Biochemist: The target is a putative NAD(P)H nitroreductase from Bacillales: MTKHTFSEHVIDVIQERRTIKRFKSDSIPVDTIKELLDVAVWAPNHKMREPWRFLLFAGEGRRKLAEAIAADIGKDNKFESGILHNPIQLLVVMEEDPRQAVWDEDFAAVSALVQNFMLAAWSKGIGTFWVTKPFLYSPKFRKCLGIQPGEKVIGMIYAGYPDVIPESRSRTPVADKLTLIDK

The starting binder is a nanobody, numbered sequentially along its chain: QVKLEESGGGSVQAGGSLRLSCAASGHISSVYVMGWFRQVPGKEREGVARIANGDGFTWYADSVRDRFTISQDNAKNTVYLQMNSLKLEDTAIYYCTLEDGVSVDGEDTEIVWGQGTQVTVSS

Where does it sit?

Structural biologist: All structures and binding outcomes here are computed, not measured. The nanobody covers the target's helical stretch F79 to H85 and its surroundings. CDR1 lies by target H85 and D163, CDR2 spans R62, R63, D76 and E80, and CDR3 reaches K21, F23, F129 and Y158.

Biochemist: What does V31I do in CDR1?

Structural biologist: It is predicted to bind more weakly. Isoleucine keeps valine's packing on target H85 and D163 and adds F23 and K24, while binder W59 shifts away from target S81. The added contacts don't explain the decline.

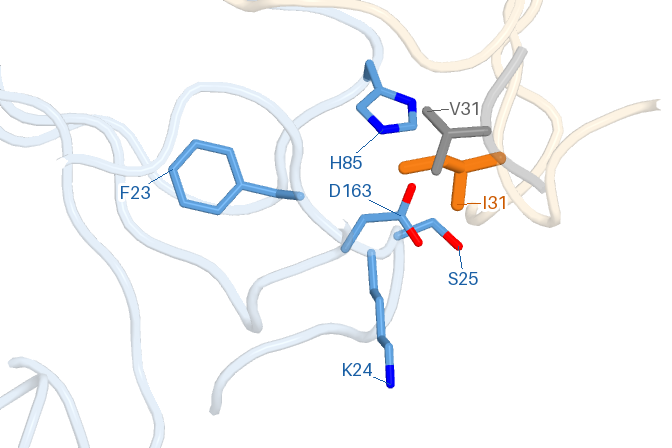
V31I near target F23, K24, H85 and D163, with the old side chain gray, the new one orange and target residues blue. In every panel, a dashed line is a polar contact in that particular model; the description keeps to bonds found in a majority of the models.

Biochemist: And R50N, in CDR2?

Structural biologist: That is predicted to destabilize the complex greatly. Arginine forms salt bridges with target D76 and E80, which short, neutral asparagine cannot replace. The variant has no reliable pose.

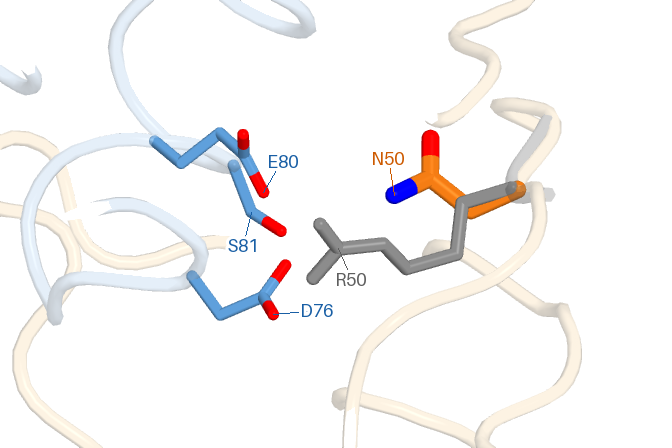
R50N overlaid on the earlier pose, beside target D76, E80 and S81.

Biochemist: How does V104M fare in CDR3?

Structural biologist: Predicted binding is much weaker. Like valine, methionine nestles among target K21, F23, G82, N86, F129 and Y158, but the backbone hydrogen bond to Y158 disappears. The longer side chain may push the loop out of position.

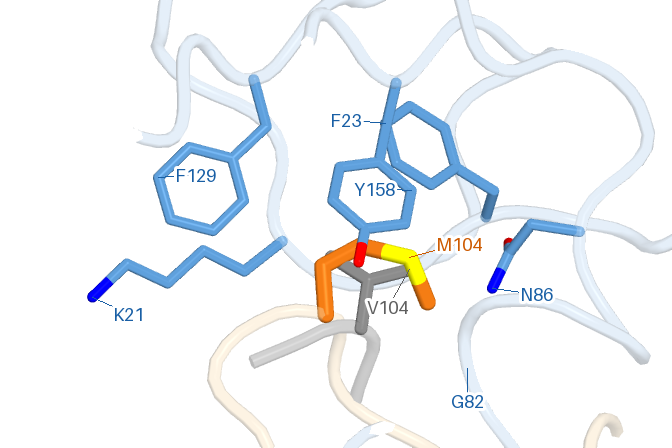
V104M among target K21, F23, F129 and Y158.

Biochemist: What about E99S, also in CDR3?

Structural biologist: The complex is predicted to be far less stable. Glutamate hydrogen-bonds to target S81, and serine may be too short to do so, though the variant's placement is too uncertain to tell.

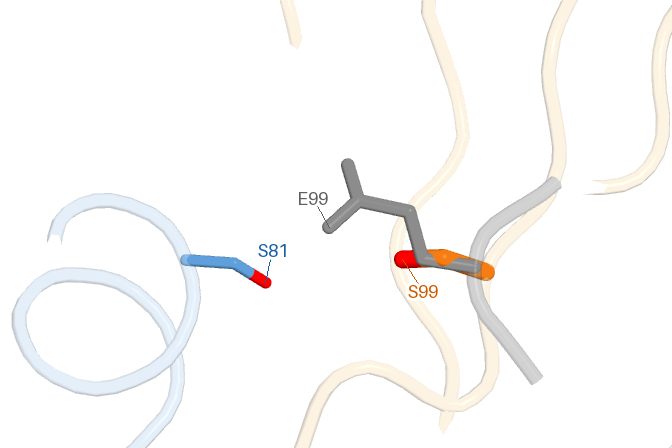
E99S beside target S81.

Biochemist: What happens with V33I in CDR1?

Structural biologist: It is predicted to destabilize the complex. Valine rests on target H85, and isoleucine also reaches S81. Binder R50 gains a hydrogen bond to target S81, while binder V31 leaves target D163. The extra methylene may nudge CDR1 out of place.

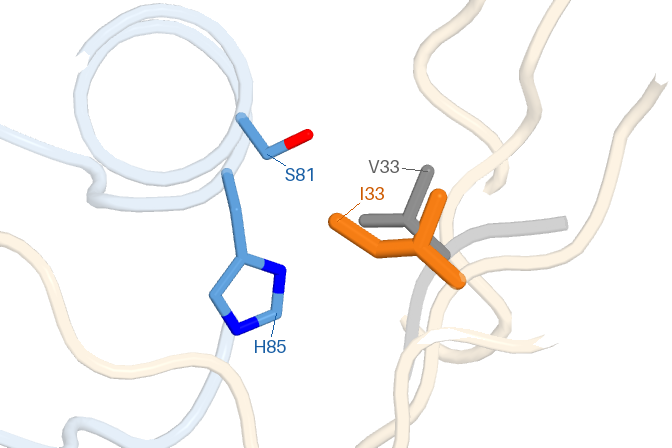
V33I beside target S81 and H85.

Biochemist: And D55L in CDR2?

Structural biologist: It is predicted to bind far more weakly. Aspartate pairs with target R62, whereas leucine offers no charge and yields no dependable pose. This polar spot probably suits a hydrophobic side chain poorly.

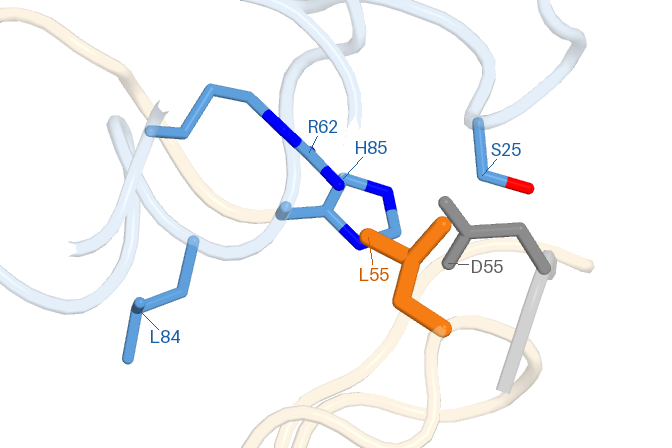
D55L near target S25, R62, L84 and H85.

Biochemist: What does V102P do in CDR3?

Structural biologist: Predicted binding is essentially unchanged. Proline trades valine's contact with target S81 for one with H85, and binder S30 and V31 lose touch with target D163. The ring seems tolerated, but the starting design remains the running best.

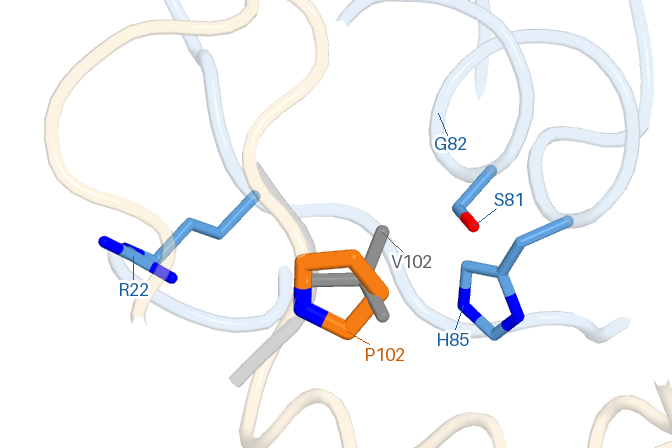
V102P near target S81, G82 and H85.

Biochemist: How about G106Q, further along that loop?

Structural biologist: The variant is predicted to bind more weakly. Glycine only grazes target K78, while glutamine lies against K78 and F79. However, binder S30 and V31 lose target D163, and binder W59 loses target S81. The loop may need glycine's small size or flexibility.

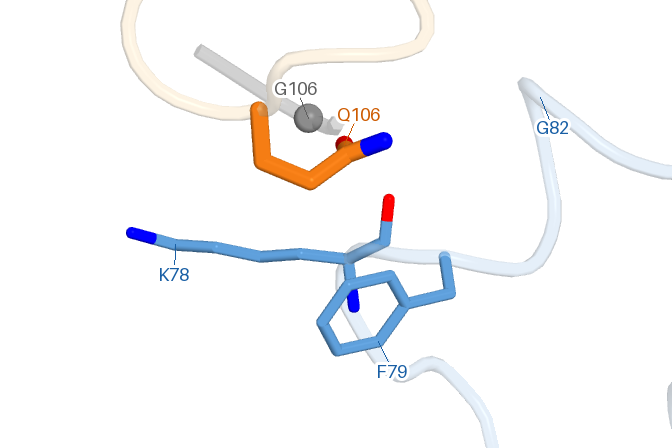
G106Q beside target K78, F79 and G82.

Biochemist: What comes of V104K?

Structural biologist: A large destabilization is predicted, with no trustworthy pose. Lysine would bring length and positive charge into valine's partly aromatic pocket, next to target K21. Both crowding and repulsion are plausible.

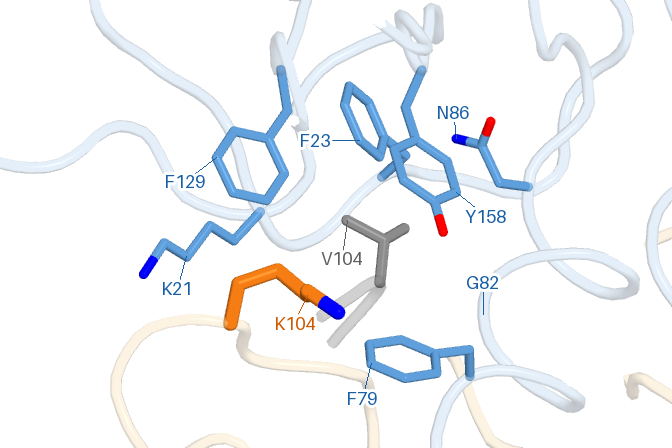
V104K overlaid on the earlier pose, among target K21, F23, F129 and Y158.

Biochemist: And S29E in CDR1?

Structural biologist: This one is predicted to bind more tightly. Serine scarcely reaches target R22, whereas the longer, negative glutamate forms a salt bridge with it, the likely source of the gain. S29E becomes the running best and is carried forward.

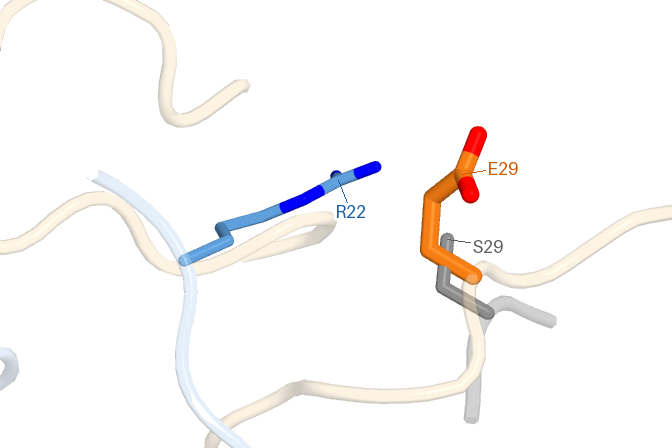
S29E beside target R22.

Biochemist: On that background, what does G106D do?

Structural biologist: It is predicted to destabilize the complex sharply. Unlike glycine, aspartate packs against target F79 and forms salt bridges with K78 and K133. But binder E107 loses its own bridge to target K78, binder N53 its hydrogen bond to target H85, and binder V104 its contact with target N86. As with glutamine, a side chain here seems to disturb other contacts.

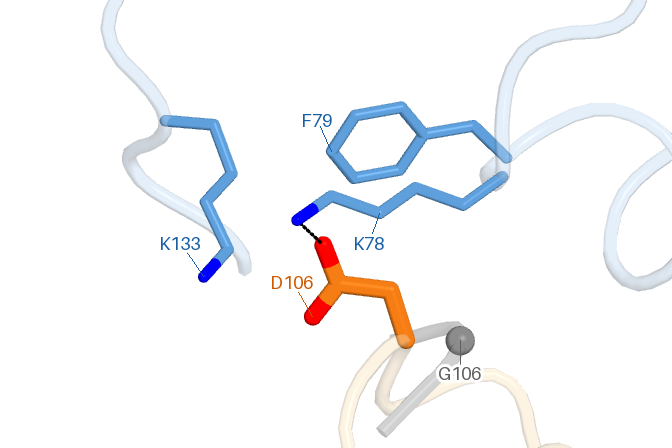
G106D near target K78, F79 and K133.

Biochemist: How does F57L fare in CDR2?

Structural biologist: Much weaker binding is predicted. Phenylalanine lies across target E60, R62, R63 and L84, and leucine misses R63. Among other shifts, binder R50 loses its bridge to target D76, and binder D55 its backbone hydrogen bond to target S25. The broad ring probably holds CDR2 in position.

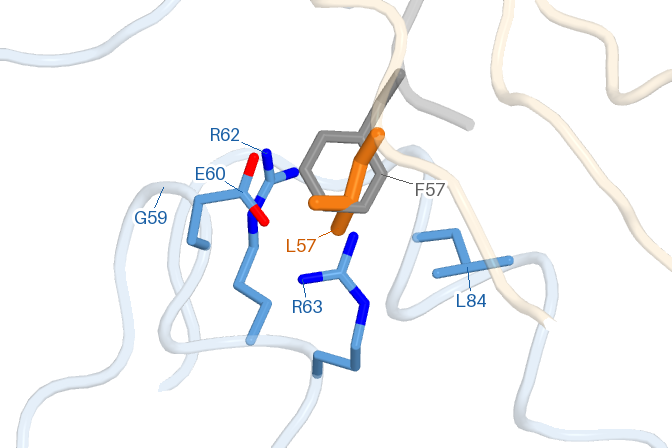
F57L among target E60, R62, R63 and L84.

Biochemist: What about E99S again, now with S29E present?

Structural biologist: It is still predicted to bind far more weakly than the running best, and its pose is again uncertain. The added bridge to target R22 apparently cannot make up for removing the glutamate that bonds to target S81.

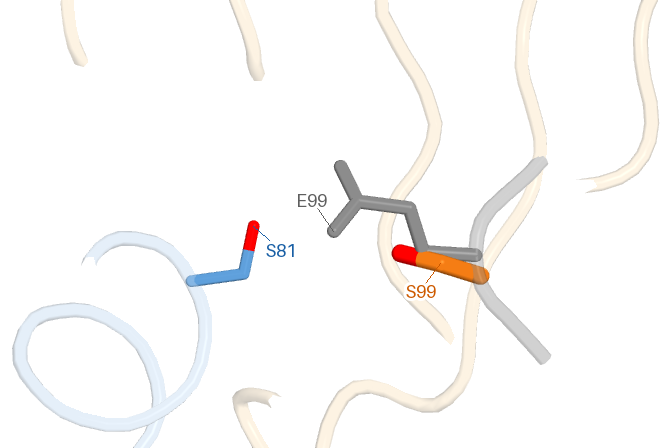
E99S overlaid on the earlier pose, beside target S81.

Biochemist: And R50Q?

Structural biologist: Predicted stability falls steeply, and no convincing pose emerges. Glutamine is longer than asparagine but equally uncharged, which suggests that target D76 and E80 need arginine's positive charge, perhaps along with its reach.

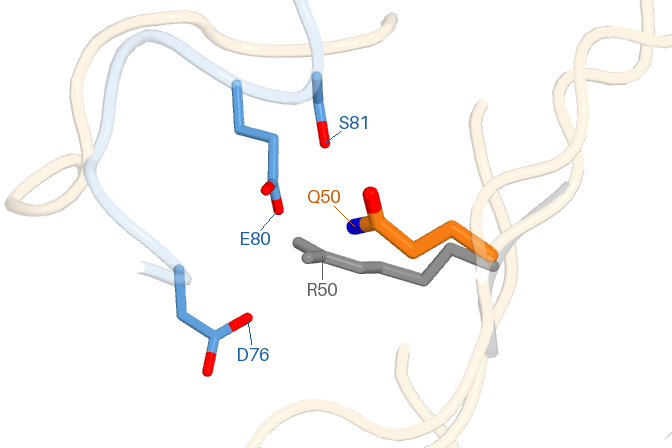
R50Q overlaid on the earlier pose, beside target D76, E80 and S81.

Biochemist: What does E99R do?

Structural biologist: It is predicted to destabilize the complex severely. Arginine is long but lacks the carboxylate that accepts a hydrogen bond from target S81. The pose is too doubtful to assign new contacts.

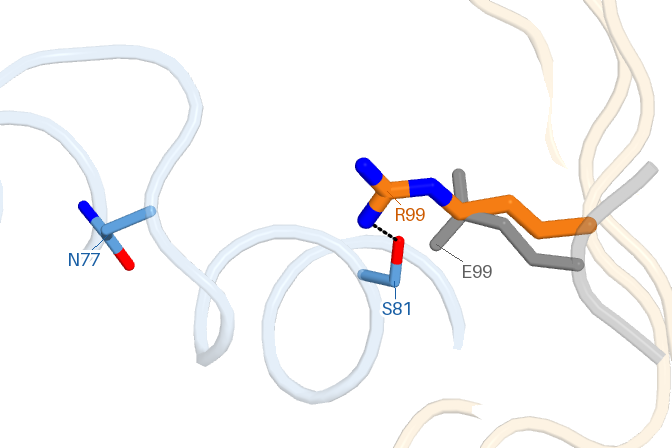
E99R near target N77 and S81.

Biochemist: And E99K?

Structural biologist: Lysine, too, is predicted to bind much more weakly, without a credible pose. Serine, arginine and lysine all remove the carboxylate facing target S81, so its loss is the simplest shared explanation.

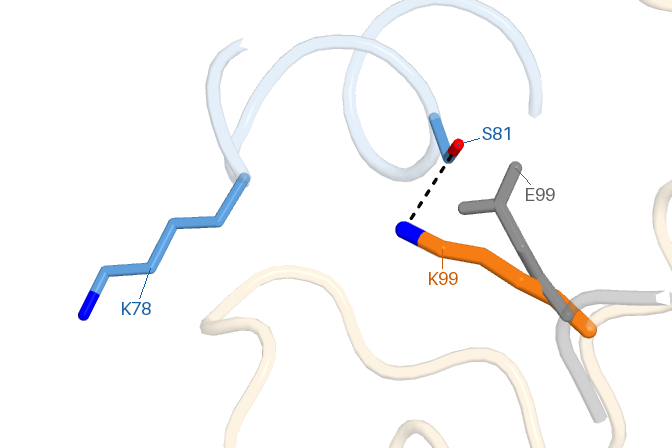
E99K near target K78 and S81.

Biochemist: What happens with V104A?

Structural biologist: It is predicted to stabilize the complex and becomes the running best. Alanine gives up valine's packing on target K21, G82 and N86, but still touches F23, F129 and Y158 and keeps the backbone hydrogen bonds to K21 and Y158. Binder D105 switches its salt bridge from target K21 to K133 and gains F79. Binder V102 reaches target H85, although binder N53 loses its bond there. Given the methionine and lysine results, a smaller side chain probably lets the loop settle better.

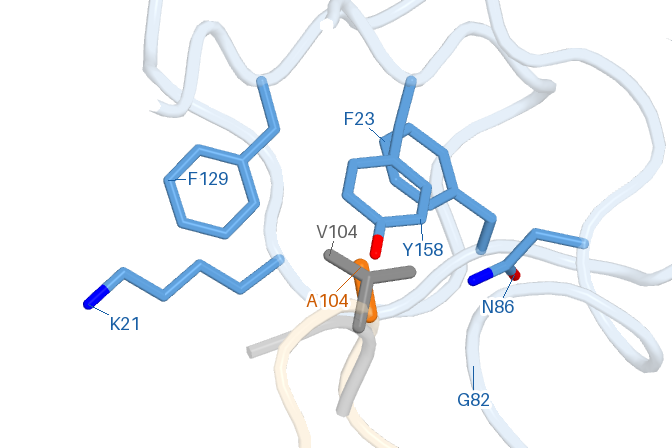
V104A among target K21, F23, F129 and Y158.

Biochemist: Which design is best overall?

Structural biologist: S29E/V104A, which has a confidently modelled interface and is predicted to bind far more tightly than the start. Its sequence is: QVKLEESGGGSVQAGGSLRLSCAASGHIESVYVMGWFRQVPGKEREGVARIANGDGFTWYADSVRDRFTISQDNAKNTVYLQMNSLKLEDTAIYYCTLEDGVSADGEDTEIVWGQGTQVTVSS

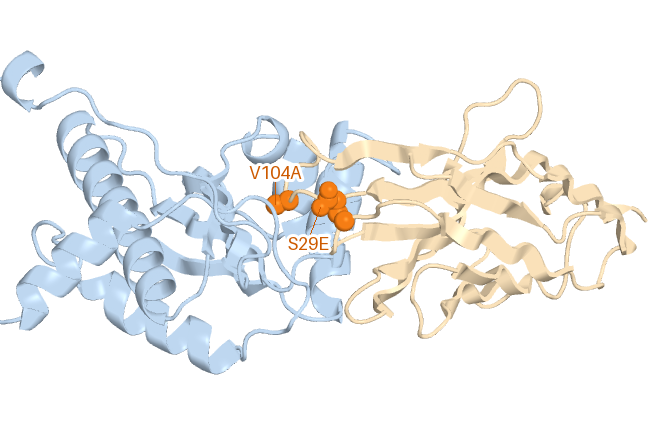
The final complex, with the target pale blue, the binder pale orange and the S29E/V104A side chains as orange spheres.

Biochemist: So what does this target want from a binder?

Structural biologist: The predictions favor well-placed charges: binder E29 against target R22, binder R50 against target D76 and E80, and the carboxylate of binder E99 at target S81. They also favor aspartate over leucine at binder position 55, although its bridge to target R62 is absent from the final model.

For packing, they favor binder F57's aromatic ring across target R63 and L84, and valines at binder positions 31 and 33 against target H85. In CDR3, they prefer alanine at 104, with its backbone bonded to target K21 and Y158, and glycine at 106, while 102 accepts valine or proline.

They argue against neutralizing binder R50, replacing the acid at 99, shrinking the ring at 57, or adding bulk at 31, 33, 104 or 106, even where a larger side chain makes extra contacts.